Reading a minibinder interface on plant translation factor eIF5A

The starting design is a 70-residue minibinder that lays two helices across strands and loops of its target, eukaryotic translation initiation factor 5A from land plants. All structures and binding outcomes here are predicted, and none is measured.

Target: MSDEEHHFEHKAESGASKTYPQQAGTIRKNSYIVIKGRPCKVVEVSTSKTGKHGHAKCHFVGIDIFTGKKLEDIVPSSHNCDVPEVVRTDYQLIDISEDGFVSLLTESGETKDDLRLPTDEPLHTQIKDGFAEGKDLIMTVMSAMGEEQICAVKDIGPK

Starting design: MKEKEKEKEKKKEKEIERLLRKMERLARIYEVFIAKLKRKGDEEGIEKVEKYFEKKFGEALEELLEVIAQ

Co-folded model of the target and the binder:
Amino acid sequence: MSDEEHHFEHKAESGASKTYPQQAGTIRKNSYIVIKGRPCKVVEVSTSKTGKHGHAKCHFVGIDIFTGKKLEDIVPSSHNCDVPEVVRTDYQLIDISEDGFVSLLTESGETKDDLRLPTDEPLHTQIKDGFAEGKDLIMTVMSAMGEEQICAVKDIGPK
Amino acid sequence: MKEKEKEKEKKKEKEIERLLRKMERLARIYEVFIAKLKRKGDEEGIEKVEKYFEKKFGEALEELLEVIAQ
């Protein structure tokens, strides 16, 4: 049981599926937290005492890093929250298929063909127009908790 | 007539140009990646990139030859 979980951990590090515990009272704005099973970036943190016992509680407001939806949670400051590992990997764009799939290549020679163009209009347009003009484009793929999404593009040119 | 023949030839020329640009892009990207991997001494990465681009380039070339044969 434990050896199988450690082997999966080695494979999961490249795909960013891990979370780790952190005390709620130590989580700051602009870090990450899991809220309702979703990886979120913290945009607000406040602490208050609630009830007659005076126990401190943290109110987190986060933005789901994939969907952009706002999520909130209230957690006792002494309790652990889950914090997702968030990984960003750069790929060079090789091709865009007719059905909107992208062919990506890392510096190490790893290929990735299973992602579609993003639906975010400015990003989608930037990628399609840059590719059609023959630009060399670097795609940033964000990965967390077993999910992946193209989140950025930049033009580095042929040189 | 002549008009239909010109229209068909224009479409063929455009498709040939598209495929040539694709092949040129593939060759350029391949050369950059192989040079980088050779500087690192990454033999496994070189083999992966060579196999991947051989496939992609071969697919584009076959498509080009089919268009030319029309």

Below, residues numbered up to 70 are the binder's, and higher numbers are the target's. On the first helix, Lys22 and Arg28 form salt bridges with Asp95 and Asp136, Arg25 rests on Phe131, Ile29 meets Ile94, and Phe33 covers Gln92 and Leu105 through Glu107. On the second, Lys48 pairs with Glu110, Val49 touches Gly109, Tyr52 lies against Thr111 and hydrogen-bonds to Asp113, and Phe53 meets Leu105. Each step is compared with the template, the best design so far, which changes only when a step improves on it.

1. Does changing Phe53 to Asp hurt binding? Yes, the prediction is that it does. The ring lay against Leu105, and with aspartate the binder finds no reliable placement. A charged carboxylate probably suits this greasy surface poorly.

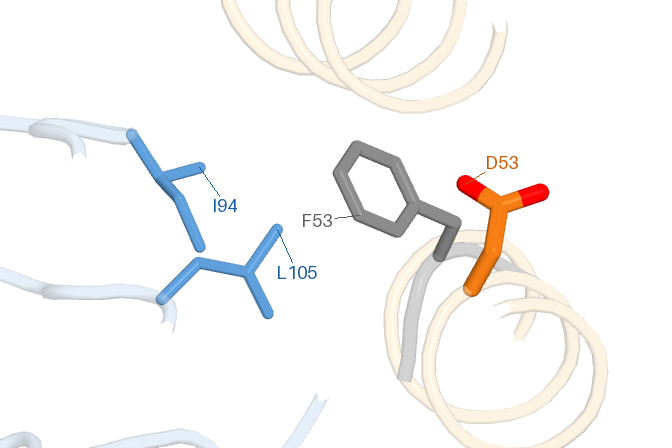
Phe53 to Asp near the target's Ile94 and Leu105, with the old side chain gray, the new one orange and target residues blue. Dashes in these pictures mark polar contacts in a single prediction; some don't hold up in repeat predictions, and the text doesn't count them.

2. Would Lys36 to Arg with Lys56 to Met make the binder better? Probably not; modelled binding looks unchanged. Neither residue at 36 holds a lasting contact. Met56 leans on Asp95 where lysine only grazed Ser103, while Tyr52 loses its hydrogen bond to Asp113, so the changes may cancel.

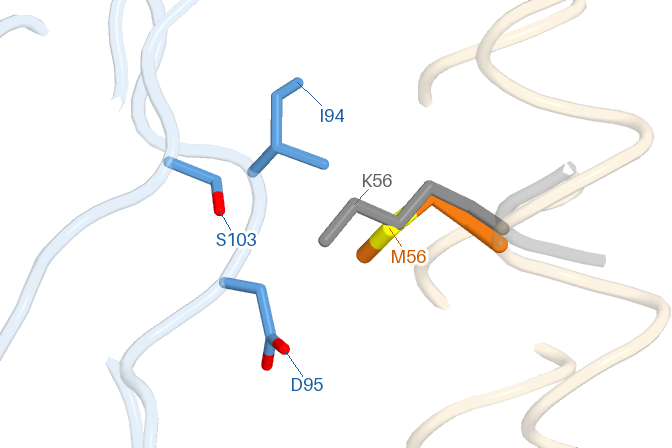
Lys56 to Met, with the target's Ile94, Asp95 and Ser103.

3. Does Ile29 to Leu lose or gain affinity relative to the template? It gains predicted affinity. Both isomers touch Ile94, but now Phe33 and Tyr52 reach that residue too, and Arg25 hydrogen-bonds to its backbone, although Tyr52 lets go of Asp113. Leucine branches farther from the backbone, which may let its neighbors settle closer. This becomes the template.

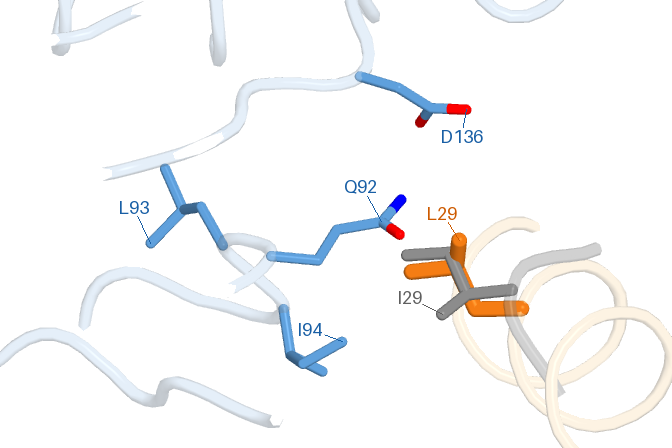
Ile29 to Leu, with the target's Gln92, Leu93, Ile94 and Asp136.

4. Briefly, what do Val32 to Glu and Tyr52 to Phe do to binding? They improve it in the model. Phe52 keeps tyrosine's contacts with Ile94, Leu105 and Thr111 and adds Ser103, while Val49 reaches Leu105. Valine at 32 had no regular partner, and glutamate sits near the like charge of Asp136. Shedding a hydroxyl beside nonpolar residues is the more plausible benefit, but neither replacement is tested alone. Both carry forward.

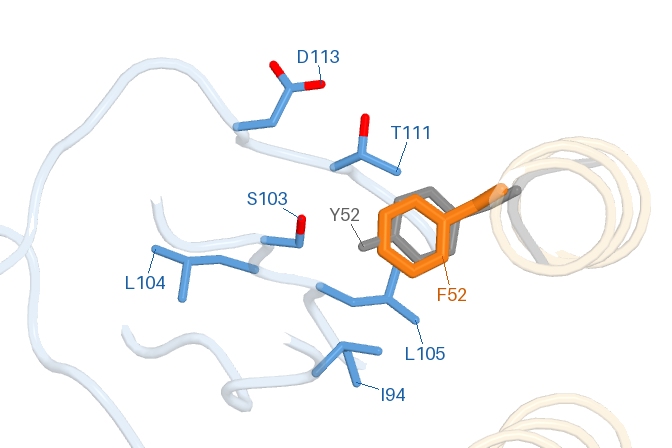
Tyr52 to Phe, with the target's Ile94, Ser103, Leu105 and Thr111.

5. Do Leu29 to His, Asp42 to Leu and Lys56 to Tyr leave the target bound more firmly? No, far less firmly by prediction, and no dependable arrangement emerges. Polar histidine replaces leucine's contact with Ile94, and tyrosine cannot reproduce the salt bridge Lys56 makes with Asp95 in this template, where it also bonds to Ser103. Asp42, in a loop, only brushed Ser108. The first two losses are plausible causes, but cannot be separated.

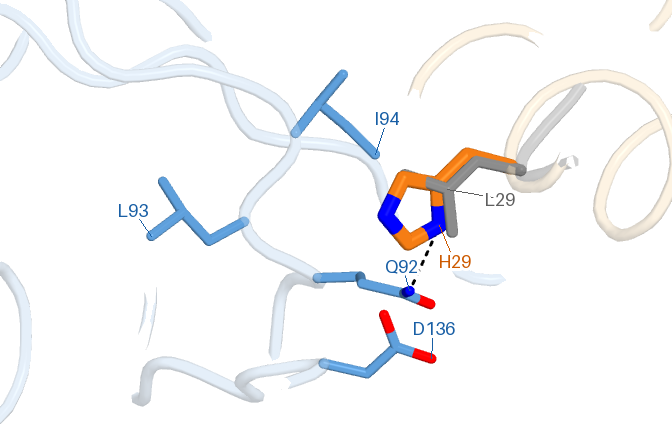
Leu29 to His, with the target's Gln92, Leu93, Ile94 and Asp136.

6. Is binding impaired by Glu63 to Arg? No, computed binding is preserved. A like-charge encounter with Glu98 becomes a salt bridge, yet brings no clear gain. Perhaps water screens this pair enough that its charges matter little.

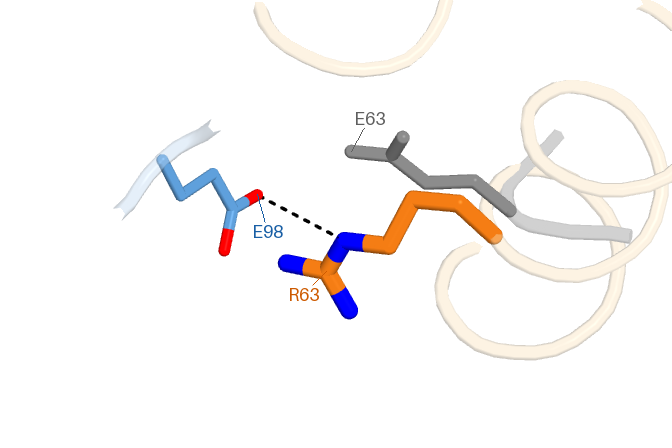
Glu63 to Arg, with the target's Glu98.

7. Do Arg25 to Ser, Phe33 to Tyr and Glu63 to Gln hurt binding? Yes, severely in the prediction. Arg25 bonded to the backbone of Leu93 and Ile94, lay on Phe131 and paired with Asp136; serine merely skims Asp136. Tyr33 adds hydrogen bonds to Gln92 and the Thr106 backbone but leaves Ile94, and Gln63 hardly reaches Glu98. Losing arginine's network is the likeliest cause, though it is not isolated here.

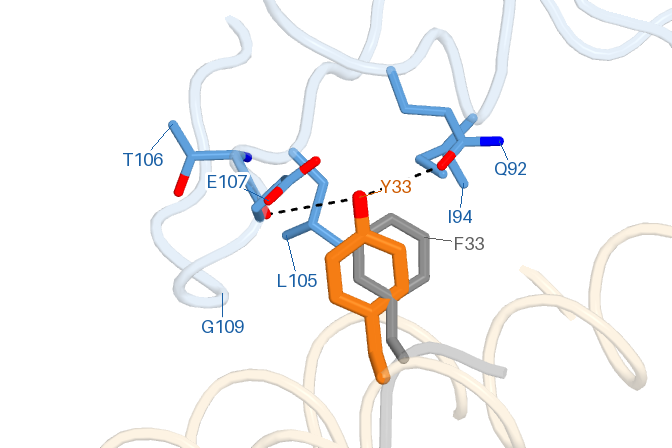
Phe33 to Tyr, with the target's Gln92, Ile94, Leu105, Thr106 and Glu107.

8. Would Arg28 to Ile with Phe33 to Leu make the binder better? Probably not; modelled binding looks much worse. Isoleucine gives up the salt bridge to Asp136 and finds no other partner. Leu33 retains Leu105 but loses Gln92, Ile94 and Glu107, and Val49 slips off Leu105. Either replacement could contribute.

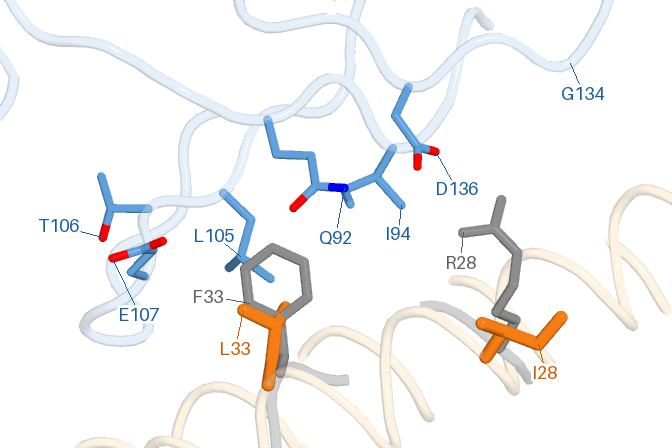
Phe33 to Leu and Arg28 to Ile, with the target's Gln92, Ile94, Leu105, Glu107 and Asp136.

9. Does Arg25 to Gln lose or gain affinity? It loses predicted affinity. Glutamine only brushes Phe131, Gly134 and Lys135, giving up the backbone hydrogen bonds and the Asp136 salt bridge. This single replacement suggests that polarity is not enough: the site favors arginine's reach, charge and flat, hydrogen-donating tip.

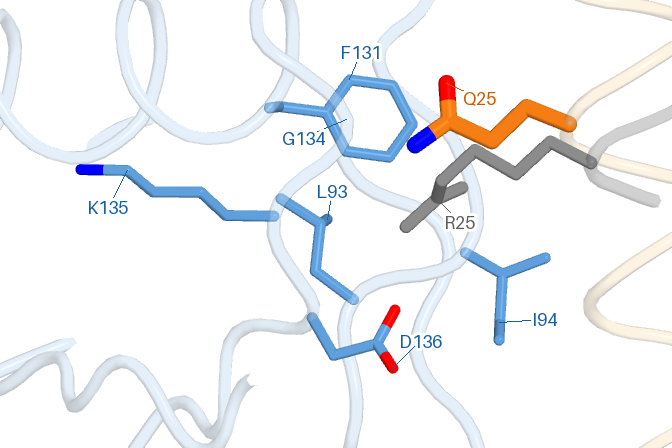
Arg25 to Gln, with the target's Leu93, Ile94, Phe131 and Asp136.

10. What about Arg25 to Asn with Phe33 to Ala? They greatly impair modelled binding. Asparagine trades the arginine network for a glancing touch on Gly134, alanine keeps only a faint contact with Leu105, and Phe52 leaves Leu105. The loss at 25 fits step 9, while alanine's share is unknown.

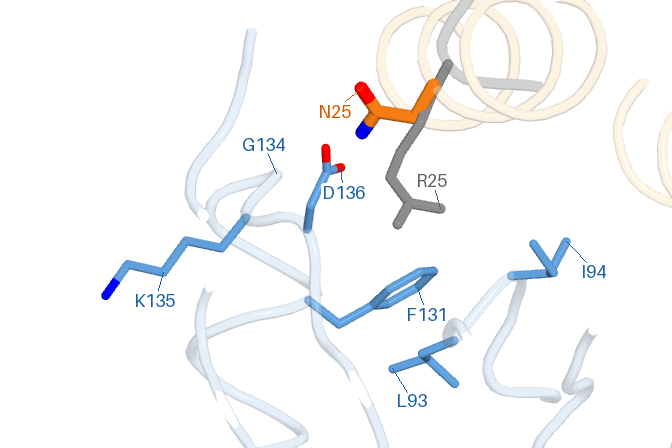
Arg25 to Asn, with the target's Leu93, Ile94, Phe131, Gly134 and Asp136.

11. Is the target held more firmly with Leu29 to Gly and Phe52 to Tyr? No, it is predicted to be held far less firmly. The binder shifts: positions 29, 33 and 52 all leave Ile94, Lys22 moves onto it, and Tyr52 lands on Ser108 through Glu110. Earlier templates accommodated tyrosine, so suspicion falls on glycine, which removes a nonpolar side chain and tends to loosen helices.

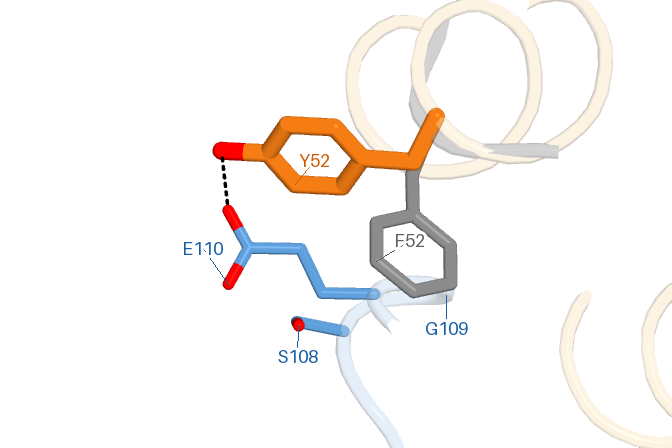
Phe52 to Tyr, with the old binder laid onto the new pose beside the target's Ser108, Gly109 and Glu110.

12. Is binding impaired by Lys36 to Arg? No, it holds steady in the model. Lysine's salt bridge with Glu107 dwindles to a light touch and Val49 loses Leu105, suggesting that neither contact is decisive.

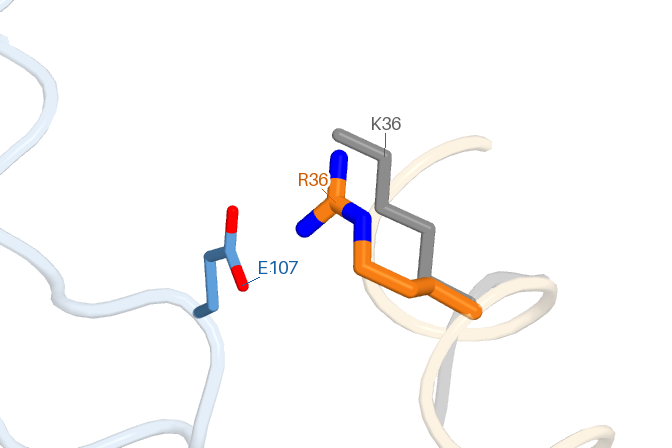
Lys36 to Arg, with the target's Glu107.

13. Do Arg25 to Tyr, Leu26 to Met and Phe52 to Met hurt binding? Yes, predicted binding falls sharply. Tyrosine still reaches Phe131 and the Leu93 backbone and adds a bond to Gln92, but has no charge for Asp136. Met52 keeps Ser103 and Thr111 while losing Ile94 and Leu105, and position 26 grazes Ile94 either way. The lost charge and thinner nonpolar cover may both matter.

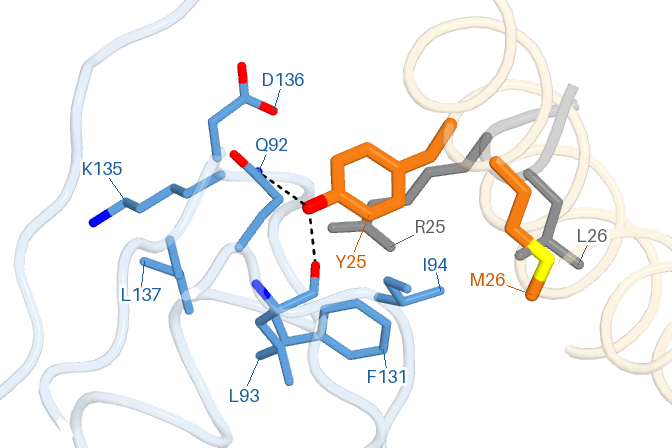
Arg25 to Tyr and Leu26 to Met, with the target's Gln92, Leu93, Ile94, Phe131 and Asp136.

14. Would Phe33 to Ala, Gly45 to Ala and Lys48 to Arg make the binder better? Probably, yes; computed binding improves. Ala33 gives up nearly all the ring's contacts, and Val49 and Phe52 leave Leu105. However, Arg48 keeps the Glu110 salt bridge and bonds to the Gly109 backbone, Leu37 and Val49 meet Gly109, and Lys40 bonds to the Glu107 backbone. Ala45, like glycine, only skims Ser108 and Gly109, but may steady its helix. A closer fit around this turn could explain the gain, though no single replacement earns the credit. All three enter the template, so Phe33 is dispensable in this combination.

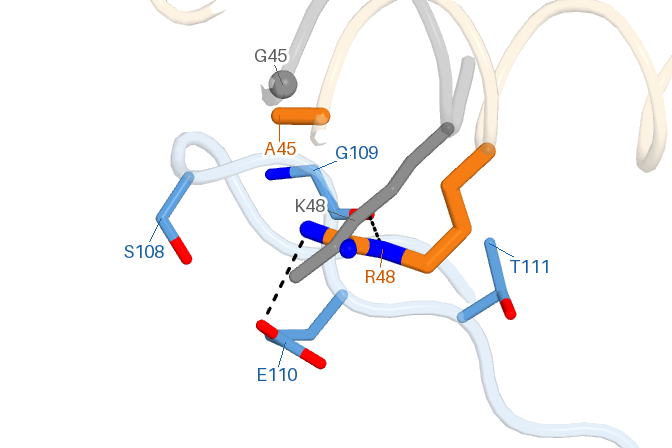
Lys48 to Arg and Gly45 to Ala, with the target's Ser108 through Thr111.

15. Does Lys36 to Arg lose or gain affinity on this template? Neither, according to the prediction. Arginine exchanges the Glu107 salt bridge for packing and a backbone hydrogen bond, while Lys40 loses its own bond to that backbone. It looks like an even trade.

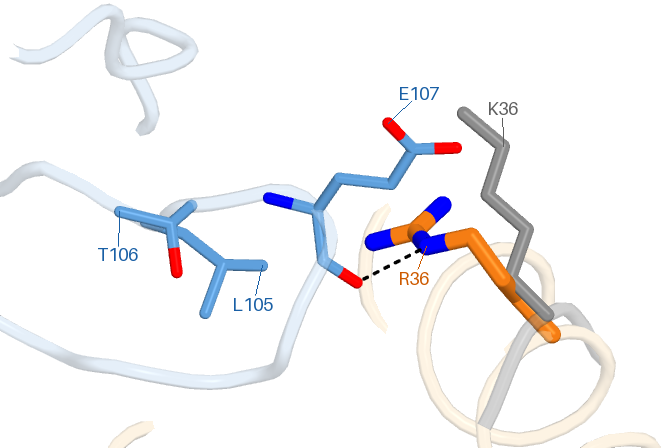
Lys36 to Arg, with the target's Leu105, Thr106 and Glu107.

16. What is the effect of Leu29 to Phe with Phe53 to Tyr? They impair modelled binding. Both still touch Ile94, and Tyr53 keeps Leu105. Elsewhere, Arg25 switches a backbone bond from Leu93 to Phe131, Lys40 releases Glu107 and Phe52 leaves Asp113. Extra bulk may displace these neighbors, but the contacts do not single out a cause.

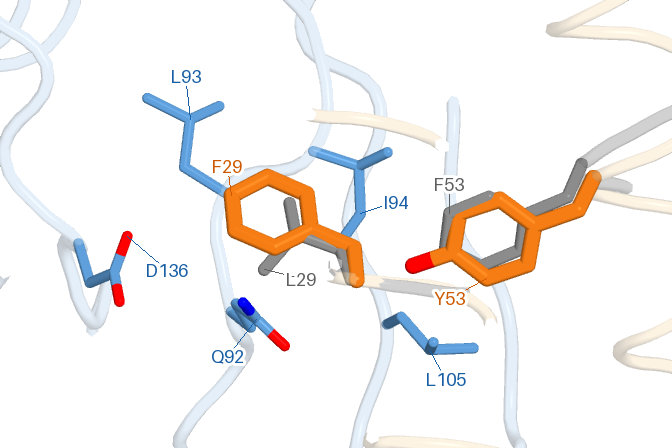
Leu29 to Phe and Phe53 to Tyr, with the target's Ile94 and Leu105.

17. Does Lys22 to Arg leave the target bound more firmly? Yes, more firmly in the prediction. Arginine keeps the Asp95 salt bridge and also lies against that residue. Leu26 joins it there, Arg25 bonds to the Lys135 backbone, and Phe52 reaches Lys112. The broader charged group probably seats the helix more snugly. This becomes the template.

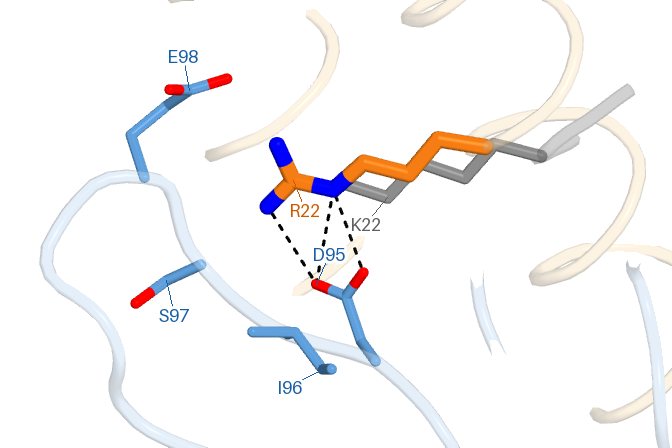
Lys22 to Arg, with the target's Asp95 through Glu98.

18. Is binding impaired by Arg25 to Asp, Leu26 to Ile and Lys36 to Arg? Yes, heavily in the model, which yields no trustworthy placement. Previously, Leu26 touched Asp95 and Lys36 paired with Glu107. Arg36 was tolerated before, so the likeliest cause is aspartate, which removes the Arg25 network and would put negative charge near Asp136. Isoleucine may contribute too.

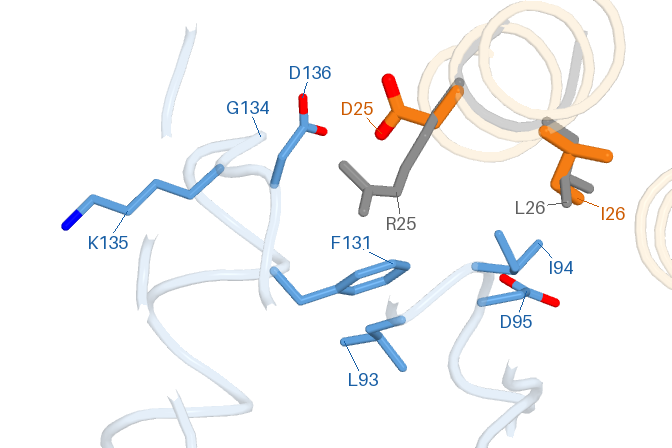
Arg25 to Asp and Leu26 to Ile, with the variant laid onto the earlier pose beside the target's Ile94, Asp95, Phe131 and Asp136.

The best design comes from step 17. It has a confidently modelled interface and far better predicted binding than the start, and carries Arg22, Leu29, Glu32, Ala33, Ala45, Arg48 and Phe52.

Final design: MKEKEKEKEKKKEKEIERLLRRMERLARLYEEAIAKLKRKGDEEAIERVEKFFEKKFGEALEELLEVIAQ

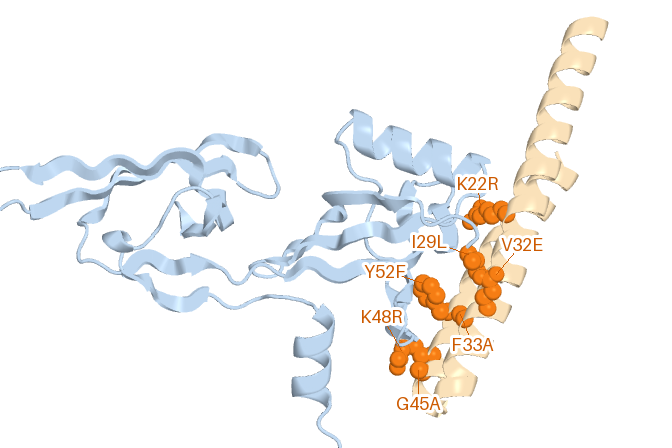
The final complex, with the target pale blue, the binder pale orange and side chains that differ from the start as orange spheres.

The predictions favor a nonpolar center on the target's Ile94 and Leu105, served by leucine at 29 and phenylalanine at 53, with Phe52 alongside on Ser103 and Thr111. Around it, they favor positive side chains facing the target's acids: arginine at 22 for Asp95, and above all at 25, where it joins Phe131, Asp136 and exposed backbone. Arg28 supports that site, Lys55 and Lys56 pair with Asp113, and Arg48 at Glu110 is favored as a set with alanines at 33 and 45.

The predictions argue against replacing Arg25 or putting an acid at 53 and, less certainly because other replacements came with them, against histidine, glycine or phenylalanine at 29 and losing Arg28. Positions 36 and 63 tolerate arginine without benefit, so an extra salt bridge or hydrogen bond does not by itself improve predicted binding.